# Designing a minibinder against a DUF2493 domain-containing protein

Target, a DUF2493 domain-containing protein from Bacillota: MKIAIVGSRNINVDNIEKYLPENITEIISGGAKGVDTCAKKYALEKNIKFKEFIPQYNHYRKYAPLKRNIDIIEYSDKILIFWDGKSRGTKFVIEECKKRNADFIVYIK

Starting minibinder, 67 residues: QPAARSRRRAEVVFEFELSDGEPVVQREEAEAPDPLDALERMRRRALRAGRYEVAERLAEAIRREQQ

Modelled complex:
């Protein structure tokens, strides 16, 4: 299972392992501070394949964050979203998951 | 049973501890869950169950989401 782990920049996720499904083959994130960095560190520590989607502003300009979010959602089998209830970047990920009928969970912290 | 329940999983989960240290997990599952709607359903359920501290923590989360 390819699992995306994304969320608000001000959240640290302790014990990421408890949120993970079985049979993970790859962890995906978006290169941001906070949740995304926690996911990267966890993947490296556990020697799990890790993929990072970074906004490509030179190609997509103001749409770079949106395109990055779409790429994460389309690449991943399931998306775990850790949200502080107010960050706009994470809200946009949630809205895009809804539009695309993705398999996702929102953990509100 | 609606056909989508077993195939697509979208959830909103709110995890916290009460003042006495009791861990609480509130979750709502739907085809296309909206975080605000999910928190409000959780709050109403907590009130019906007499879990008033749980309902208050949910009310705080709702206020944050409504910015």
């Amino acid at each position: 299972m390819k699992i995306a782990i994304v969320g608000s920049r001000n959240i640290n996720v302790d014990n990421i392992e408890k949120y993970l499904p079985e049979n993970i083959t790859e962890i995906i994130s978006g290169g941001a501070k906070g949740v995304d960095t926690c996911a990267k560190k966890y993947a490296l520590e556990k020697n799990i394949k890790f993929k990072e989607f970074i906004p490509q502003y030179n190609h997509y300009r103001k749409y770079a964050p949106l395109k990055r979010n779409i790429d994460i959602i389309e690449y991943s089998d399931k998306i775990l979203i850790f949200w502080d209830g107010k960050s706009r970047g994470t809200k946009f990920v949630i809205e895009e998951c809804k539009k695309r009928n993705a398999d996702f969970i929102v953990y509100i912290k | 049973q609606p056909a989508a329940r077993s195939r697509r999983r979208a959830e909103v989960v709110f995890e916290f501890e009460l003042s006495d240290g009791e861990p609480v997990v509130q979750r709502e599952e739907a085809e296309a869950p909206d975080p605000l709607d999910a928190l409000e359903r959780m709050r109403r359920r907590a009130l019906r169950a007499g879990r008033y501290e749980v309902a208050e923590r949910l009310a705080e989360a709702i206020r944050r989401e409504q910015q």

The site follows the target's C-terminal strand, Phe104 to Ile108, flanked by Asp103 and Lys109. Nearby are Trp83, the Asp84–Lys86 loop, a helix carrying Ile94, Glu95 and Lys98, and another carrying Lys18 and Tyr19.

All structures and binding effects here are computed, not measured. Every swap is in the binder, and each step is compared with the baseline, the best design so far. The model cannot place the starting design reliably.

## 1. Positions 7, 14 and 65

With p.Arg7Ser, p.Phe14Leu and p.Glu65Val, the design is much more likely to bind, by the model, and becomes the baseline. A defined pose appears. Leu14, on the binder's first strand, rests against the target's Ile108, while Val65, on its second helix, meets the target's Trp83 and Gly85. Loop residue Ser7 just grazes the target's Asp103. Valine plausibly suits an aromatic neighbour better than charged glutamate does, but the swaps share the credit.

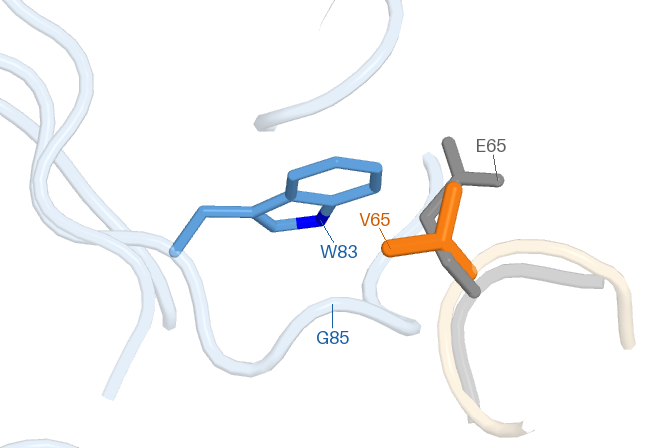
The p.Glu65Val swap beside target Trp83 and Gly85, with the old side chain gray, the new one orange and target residues blue. These views use one predicted model apiece and draw its polar contacts as dashes; the discussion ignores those that don't recur across predictions.

## 2. Positions 14 and 15

Next come p.Leu14Tyr and p.Glu15Ser, and predicted affinity is much lower, with no reliable placement. In the baseline, the binder's Glu15 forms salt bridges with the target's Lys18 and Lys109 and a hydrogen bond with its Tyr19. Serine lacks the charge and reach for that, and tyrosine may fit the target's Ile108 less well than leucine.

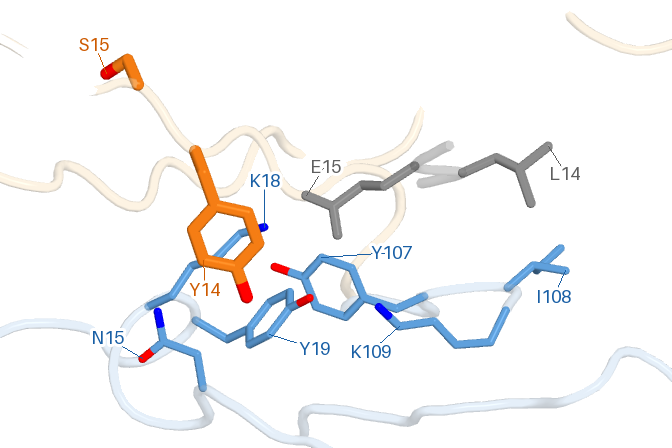
The p.Leu14Tyr and p.Glu15Ser swaps, overlaid on the baseline pose near target Lys18, Tyr19, Ile108 and Lys109.

## 3. Positions 10 and 40

The variant with p.Ala10Gly and p.Glu40Leu is expected to be a stronger binder, and both swaps carry forward. The contacts do not explain why. Ala10, in the loop before the binder's strand, lies against the target's Phe104, which glycine only brushes. Position 40, in the first helix, has no consistent target contact either way.

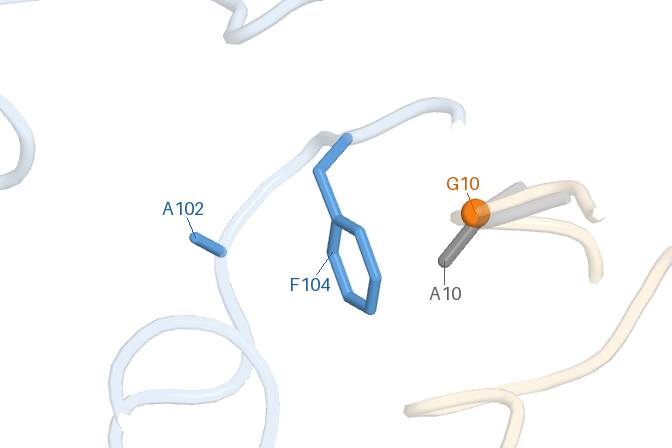
The p.Ala10Gly swap near target Ala102 and Phe104.

## 4. Positions 14, 32 and 39

Combining p.Leu14Trp, p.Ala32Trp and p.Leu39Val gives much lower predicted affinity. Trp14 still meets the target's Ile108, and loop residue Trp32 adds the target's Asn101 to alanine's contact with Lys98. But Val39, in the first helix, hardly reaches Ile108, where leucine sat snugly. The binder's Glu15 also loses its salt bridge to the target's Lys18 while settling against Tyr19. Added bulk apparently does not compensate for those losses.

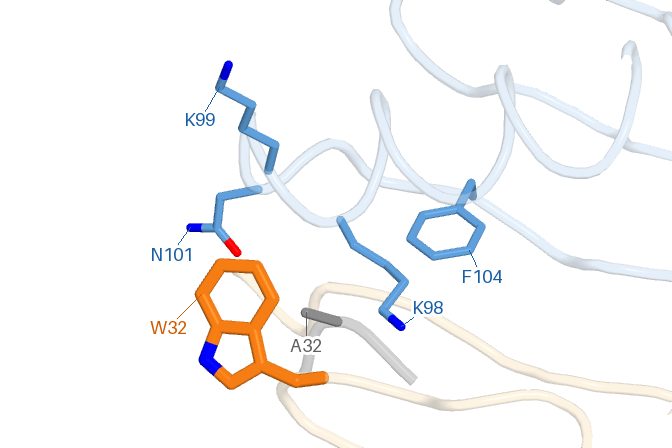
The p.Ala32Trp swap among target Lys98, Lys99, Asn101 and Phe104.

## 5. Positions 9, 11 and 33

After p.Arg9Leu, p.Glu11Gln and p.Pro33Ala, the design is less likely to bind, by the model. Like glutamate, Gln11 pairs its backbone with the target's Phe104 and Val106 and leans on Ile105. In the binder's loops, Ala33 keeps proline's contact with the target's Phe104, and Leu9 sits more closely against its Asp103 than arginine did. No contact is lost, so the cause is unclear, though leucine is a poor chemical partner for aspartate.

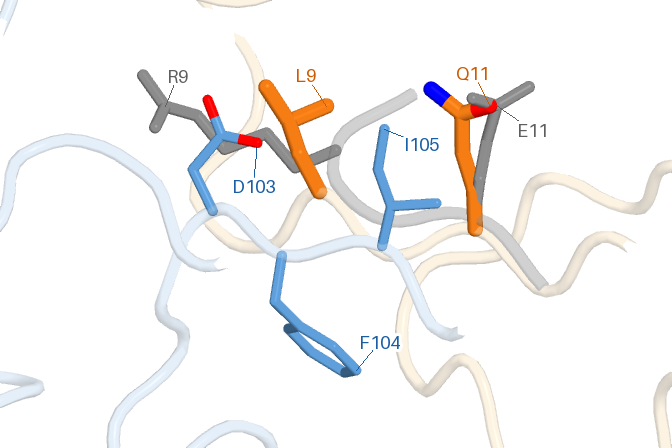
The p.Arg9Leu and p.Glu11Gln swaps beside target Asp103, Phe104 and Ile105.

## 6. Positions 34, 35 and 64

The swaps p.Asp34Tyr, p.Pro35Ala and p.Arg64Gln yield what is expected to be a much weaker binder, and its pose is uncertain. In the baseline, loop residue Asp34 forms a salt bridge with the target's Lys98, and Pro35, in the first helix, nestles against the target's Trp83 and Ile94. From the second helix, Arg64 hydrogen-bonds to the target backbone at Asp84 and Lys109 and lies along Lys86. Any of these disruptions could matter.

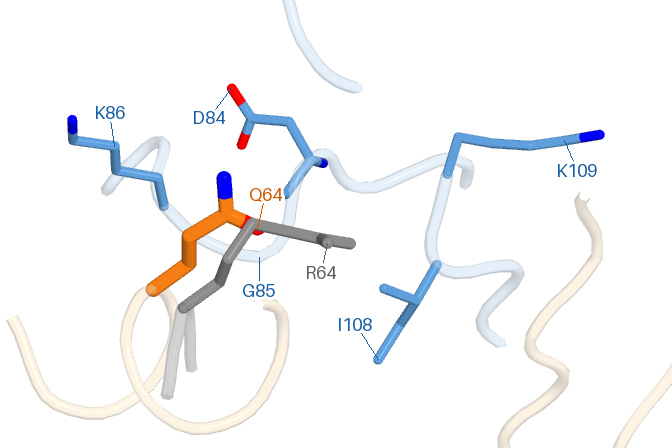
The p.Arg64Gln swap near target Asp84, Gly85, Lys86 and Lys109.

## 7. Positions 11 and 39

Predicted affinity is much lower with p.Glu11Asp and p.Leu39Ile. Ile39 retains the target's Ile108, and Asp11 keeps its Ile105 and Val106, but the backbone bond to the target's Phe104 passes from position 11 to Gly10. The binder's Pro33 also leaves Phe104. Its Glu15 gains contact with the target's Tyr19, and its Asp34 moves away from the like-charged Glu95. Even conservative swaps seem able to unsettle the fit around the strand.

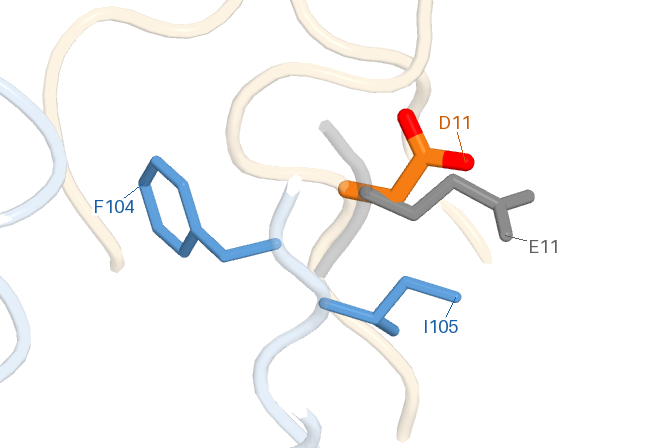
The p.Glu11Asp swap beside target Phe104 and Ile105.

## 8. Positions 5 and 13

With p.Arg5Ser and p.Val13Ile, predicted affinity is essentially unchanged, and the baseline stays. Loop position 5 makes no lasting contact with either residue. On the strand, Ile13 preserves valine's backbone bonds to the target's Val106 and Ile108 and its contact with Tyr107, and adds Ile105. That gain may be offset by the binder's Glu15 losing its bonds to the target's Tyr19 and Lys109.

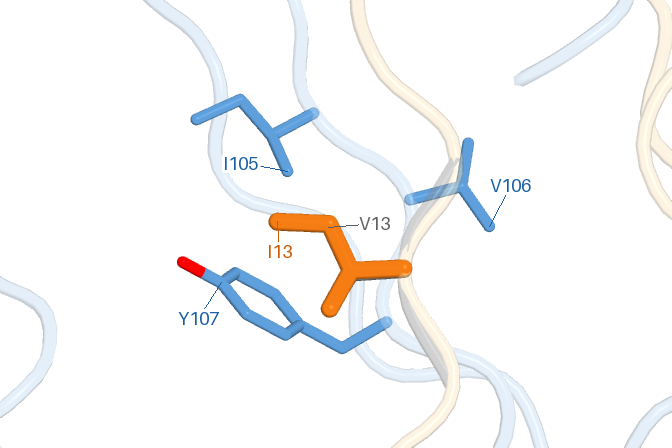
The p.Val13Ile swap beside target Ile105, Val106 and Tyr107.

## 9. Positions 13 and 35

Pairing p.Val13Leu with p.Pro35Ala makes the design much less likely to bind, by the model. Leu13 keeps valine's contacts, whereas Ala35 loses the target's Ile94 and only skims Trp83 and Ile108. That points toward the missing proline ring, although leucine also favors strands less than valine does.

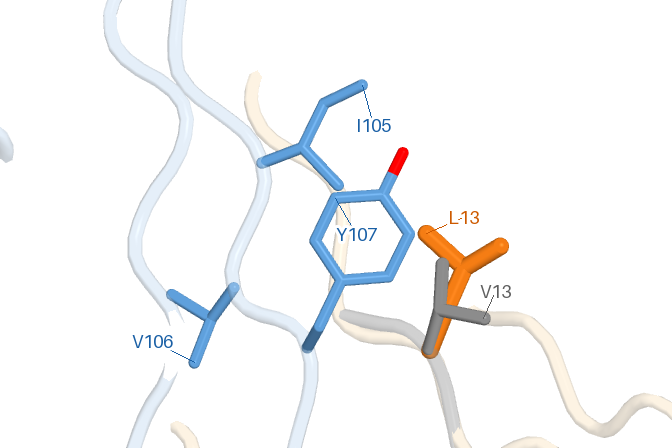
The p.Val13Leu swap beside target Ile105, Val106 and Tyr107.

## 10. Positions 6, 10 and 35

A design carrying p.Ser6Gly, p.Gly10Leu and p.Pro35Arg is expected to be a much weaker binder. The model finds no dependable placement. Ser6 had no regular target contact, and Gly10 scarcely met the target's Phe104. Replacing Pro35 puts a long, charged side chain where a compact ring met the target's Trp83 and Ile94, a likely mismatch, though leucine could also crowd position 10.

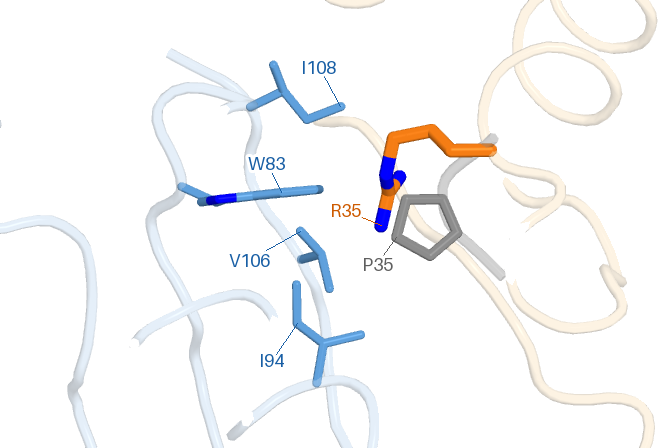
The p.Pro35Arg swap near target Trp83, Ile94, Val106 and Ile108.

## 11. Positions 9, 14 and 35

For p.Arg9Tyr, p.Leu14His and p.Pro35Arg, predicted affinity is much lower, and again no clear pose emerges. Arg9 had only a glancing contact with the target's Asp103. The other swaps bring polar groups to nonpolar target surfaces, histidine to Ile108 and arginine to Trp83 and Ile94, which probably costs more.

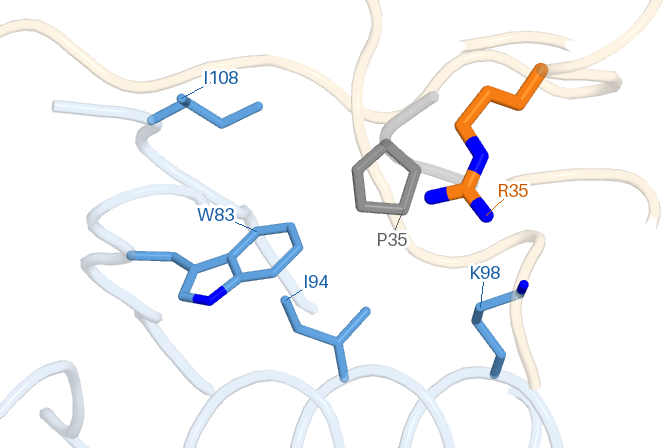
The p.Pro35Arg swap, overlaid on the baseline pose near target Trp83, Ile94, Lys98 and Ile108.

## 12. Positions 14 and 34

The p.Leu14Ala and p.Asp34Asn variant is less likely to bind, by the model. Alanine scarcely reaches the target's Ile108. Neutral Asn34 avoids repulsion from the target's Glu95 but gives up the Lys98 salt bridge. The binder's Glu15 loses its bridge to the target's Lys18, gaining contact with Tyr19 and a backbone bond to Ile108. The lost packing and charge pairs seem to outweigh the gains.

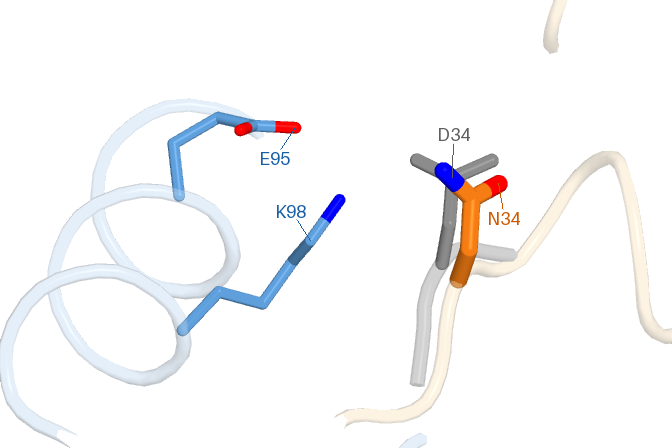
The p.Asp34Asn swap near target Glu95 and Lys98.

## 13. Positions 14, 15 and 33

Together, p.Leu14Gln, p.Glu15Val and p.Pro33Leu give much lower predicted affinity and no settled pose. Glutamine offers a polar amide to the target's Ile108, valine cannot pair with its Lys18 or Lys109, and leucine replaces the rigid ring beside its Phe104. As in step 2, positions 14 and 15 change together, so their effects cannot be separated.

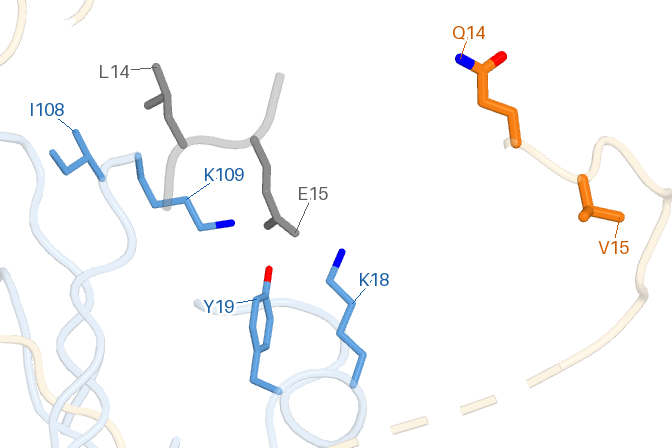
The p.Leu14Gln and p.Glu15Val swaps, overlaid on the baseline pose near target Lys18, Tyr19, Ile108 and Lys109.

## 14. Positions 12, 32 and 39

With p.Val12Gln, p.Ala32Gln and p.Leu39His, the design is expected to be a much weaker binder and cannot be placed with confidence. In the baseline, strand residue Val12 and helix residue Leu39 both press against the target's Ile108, and Ala32 meets its Lys98. Polar replacements plausibly break up the hydrophobic cluster around Ile108.

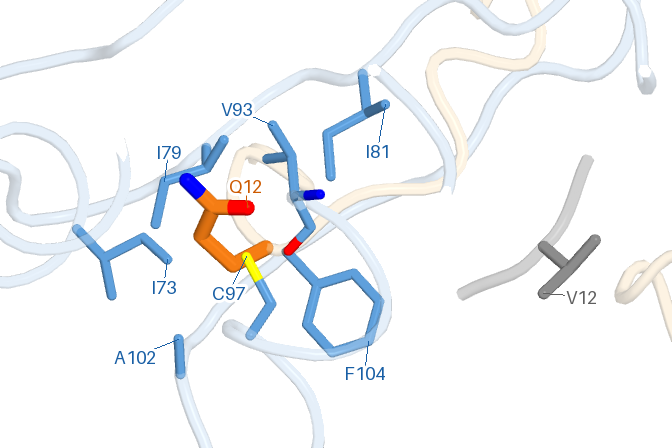
The p.Val12Gln swap, overlaid on the baseline pose, with target residues including Ile81, Val93, Cys97 and Phe104.

## 15. Positions 9 and 64

Introducing p.Arg9Tyr and p.Arg64Leu leaves the design much less likely to bind, by the model. Tyr9 makes only light contact with the target's Asp103 and Phe104. Leu64 lies against the target's Gly85 and Lys86, but its side chain cannot donate arginine's hydrogen bonds to the backbone of Asp84 and Lys109. That is the likelier cause, although Tyr9 may contribute.

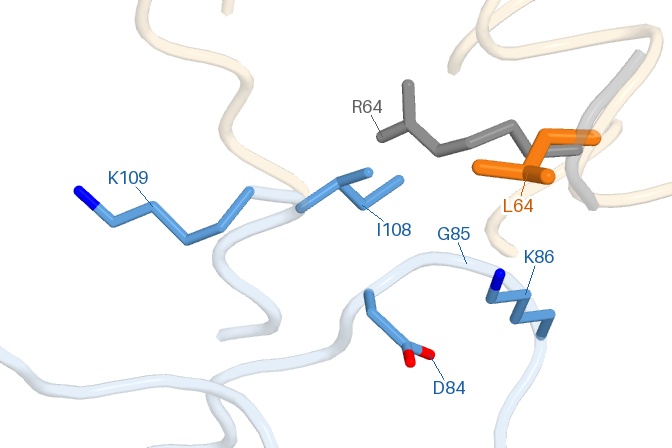
The p.Arg64Leu swap near target Asp84, Gly85, Lys86 and Lys109.

## 16. Positions 11 and 12

Predicted affinity is much lower after p.Glu11Lys and p.Val12Ser, and the pose becomes unreliable. Lysine reverses the charge at a position that lay against the target's Ile105 and paired with its strand. Serine removes valine's nonpolar contact with the target's Ile108 and is a poorer strand former, so the pairing itself may suffer.

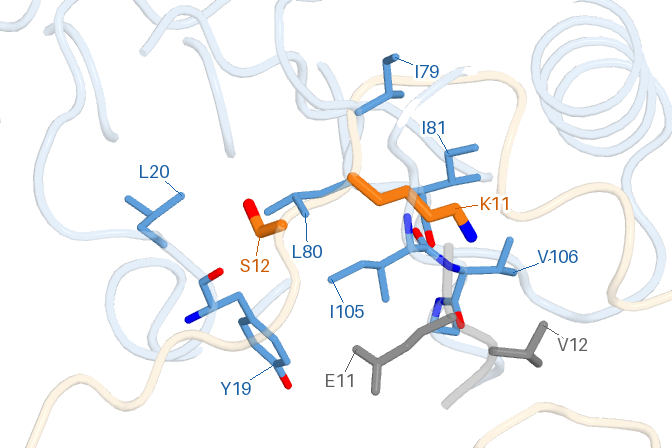
The p.Glu11Lys and p.Val12Ser swaps, overlaid on the baseline pose, with target residues including Ile105, Val106 and Tyr107.

## The resulting design

The best design comes from step 3 and carries p.Arg7Ser, p.Ala10Gly, p.Phe14Leu, p.Glu40Leu and p.Glu65Val. Its interface is confidently modelled, and it is expected to be a much stronger binder than the start.

Final sequence: QPAARSSRRGEVVLEFELSDGEPVVQREEAEAPDPLDALLRMRRRALRAGRYEVAERLAEAIRRVQQ

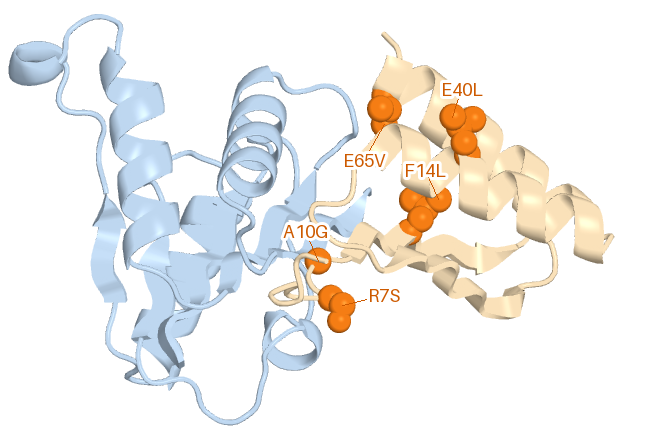
The whole final complex, with the target pale blue, the binder pale orange and side chains that differ from the start as orange spheres.

## What this target wants

The predictions favor a binder strand that pairs with the target's Phe104 to Ile108 through the backbones of positions 11 and 13, with glutamate at 11 and valine or isoleucine at 13. Around the target's Ile108 they favor medium-sized aliphatic side chains: the binder's Val12, Leu14 and Leu39. The binder's Pro35 and Val65 cover the target's Trp83, while its Ala32 and Pro33 meet Lys98 and Phe104, respectively.

Polar contacts surround these patches. The favored design has acids at 15, facing the target's Lys18 and Lys109, and at 34, facing its Lys98, with arginine at 64 to hydrogen-bond to the target backbone.

Since swaps always come in groups, these preferences are inferences. The predictions argue against polar or shortened side chains around the target's Ile108, aromatics at binder position 14, replacing Pro35, and removing the charges at 15, 34 or 64.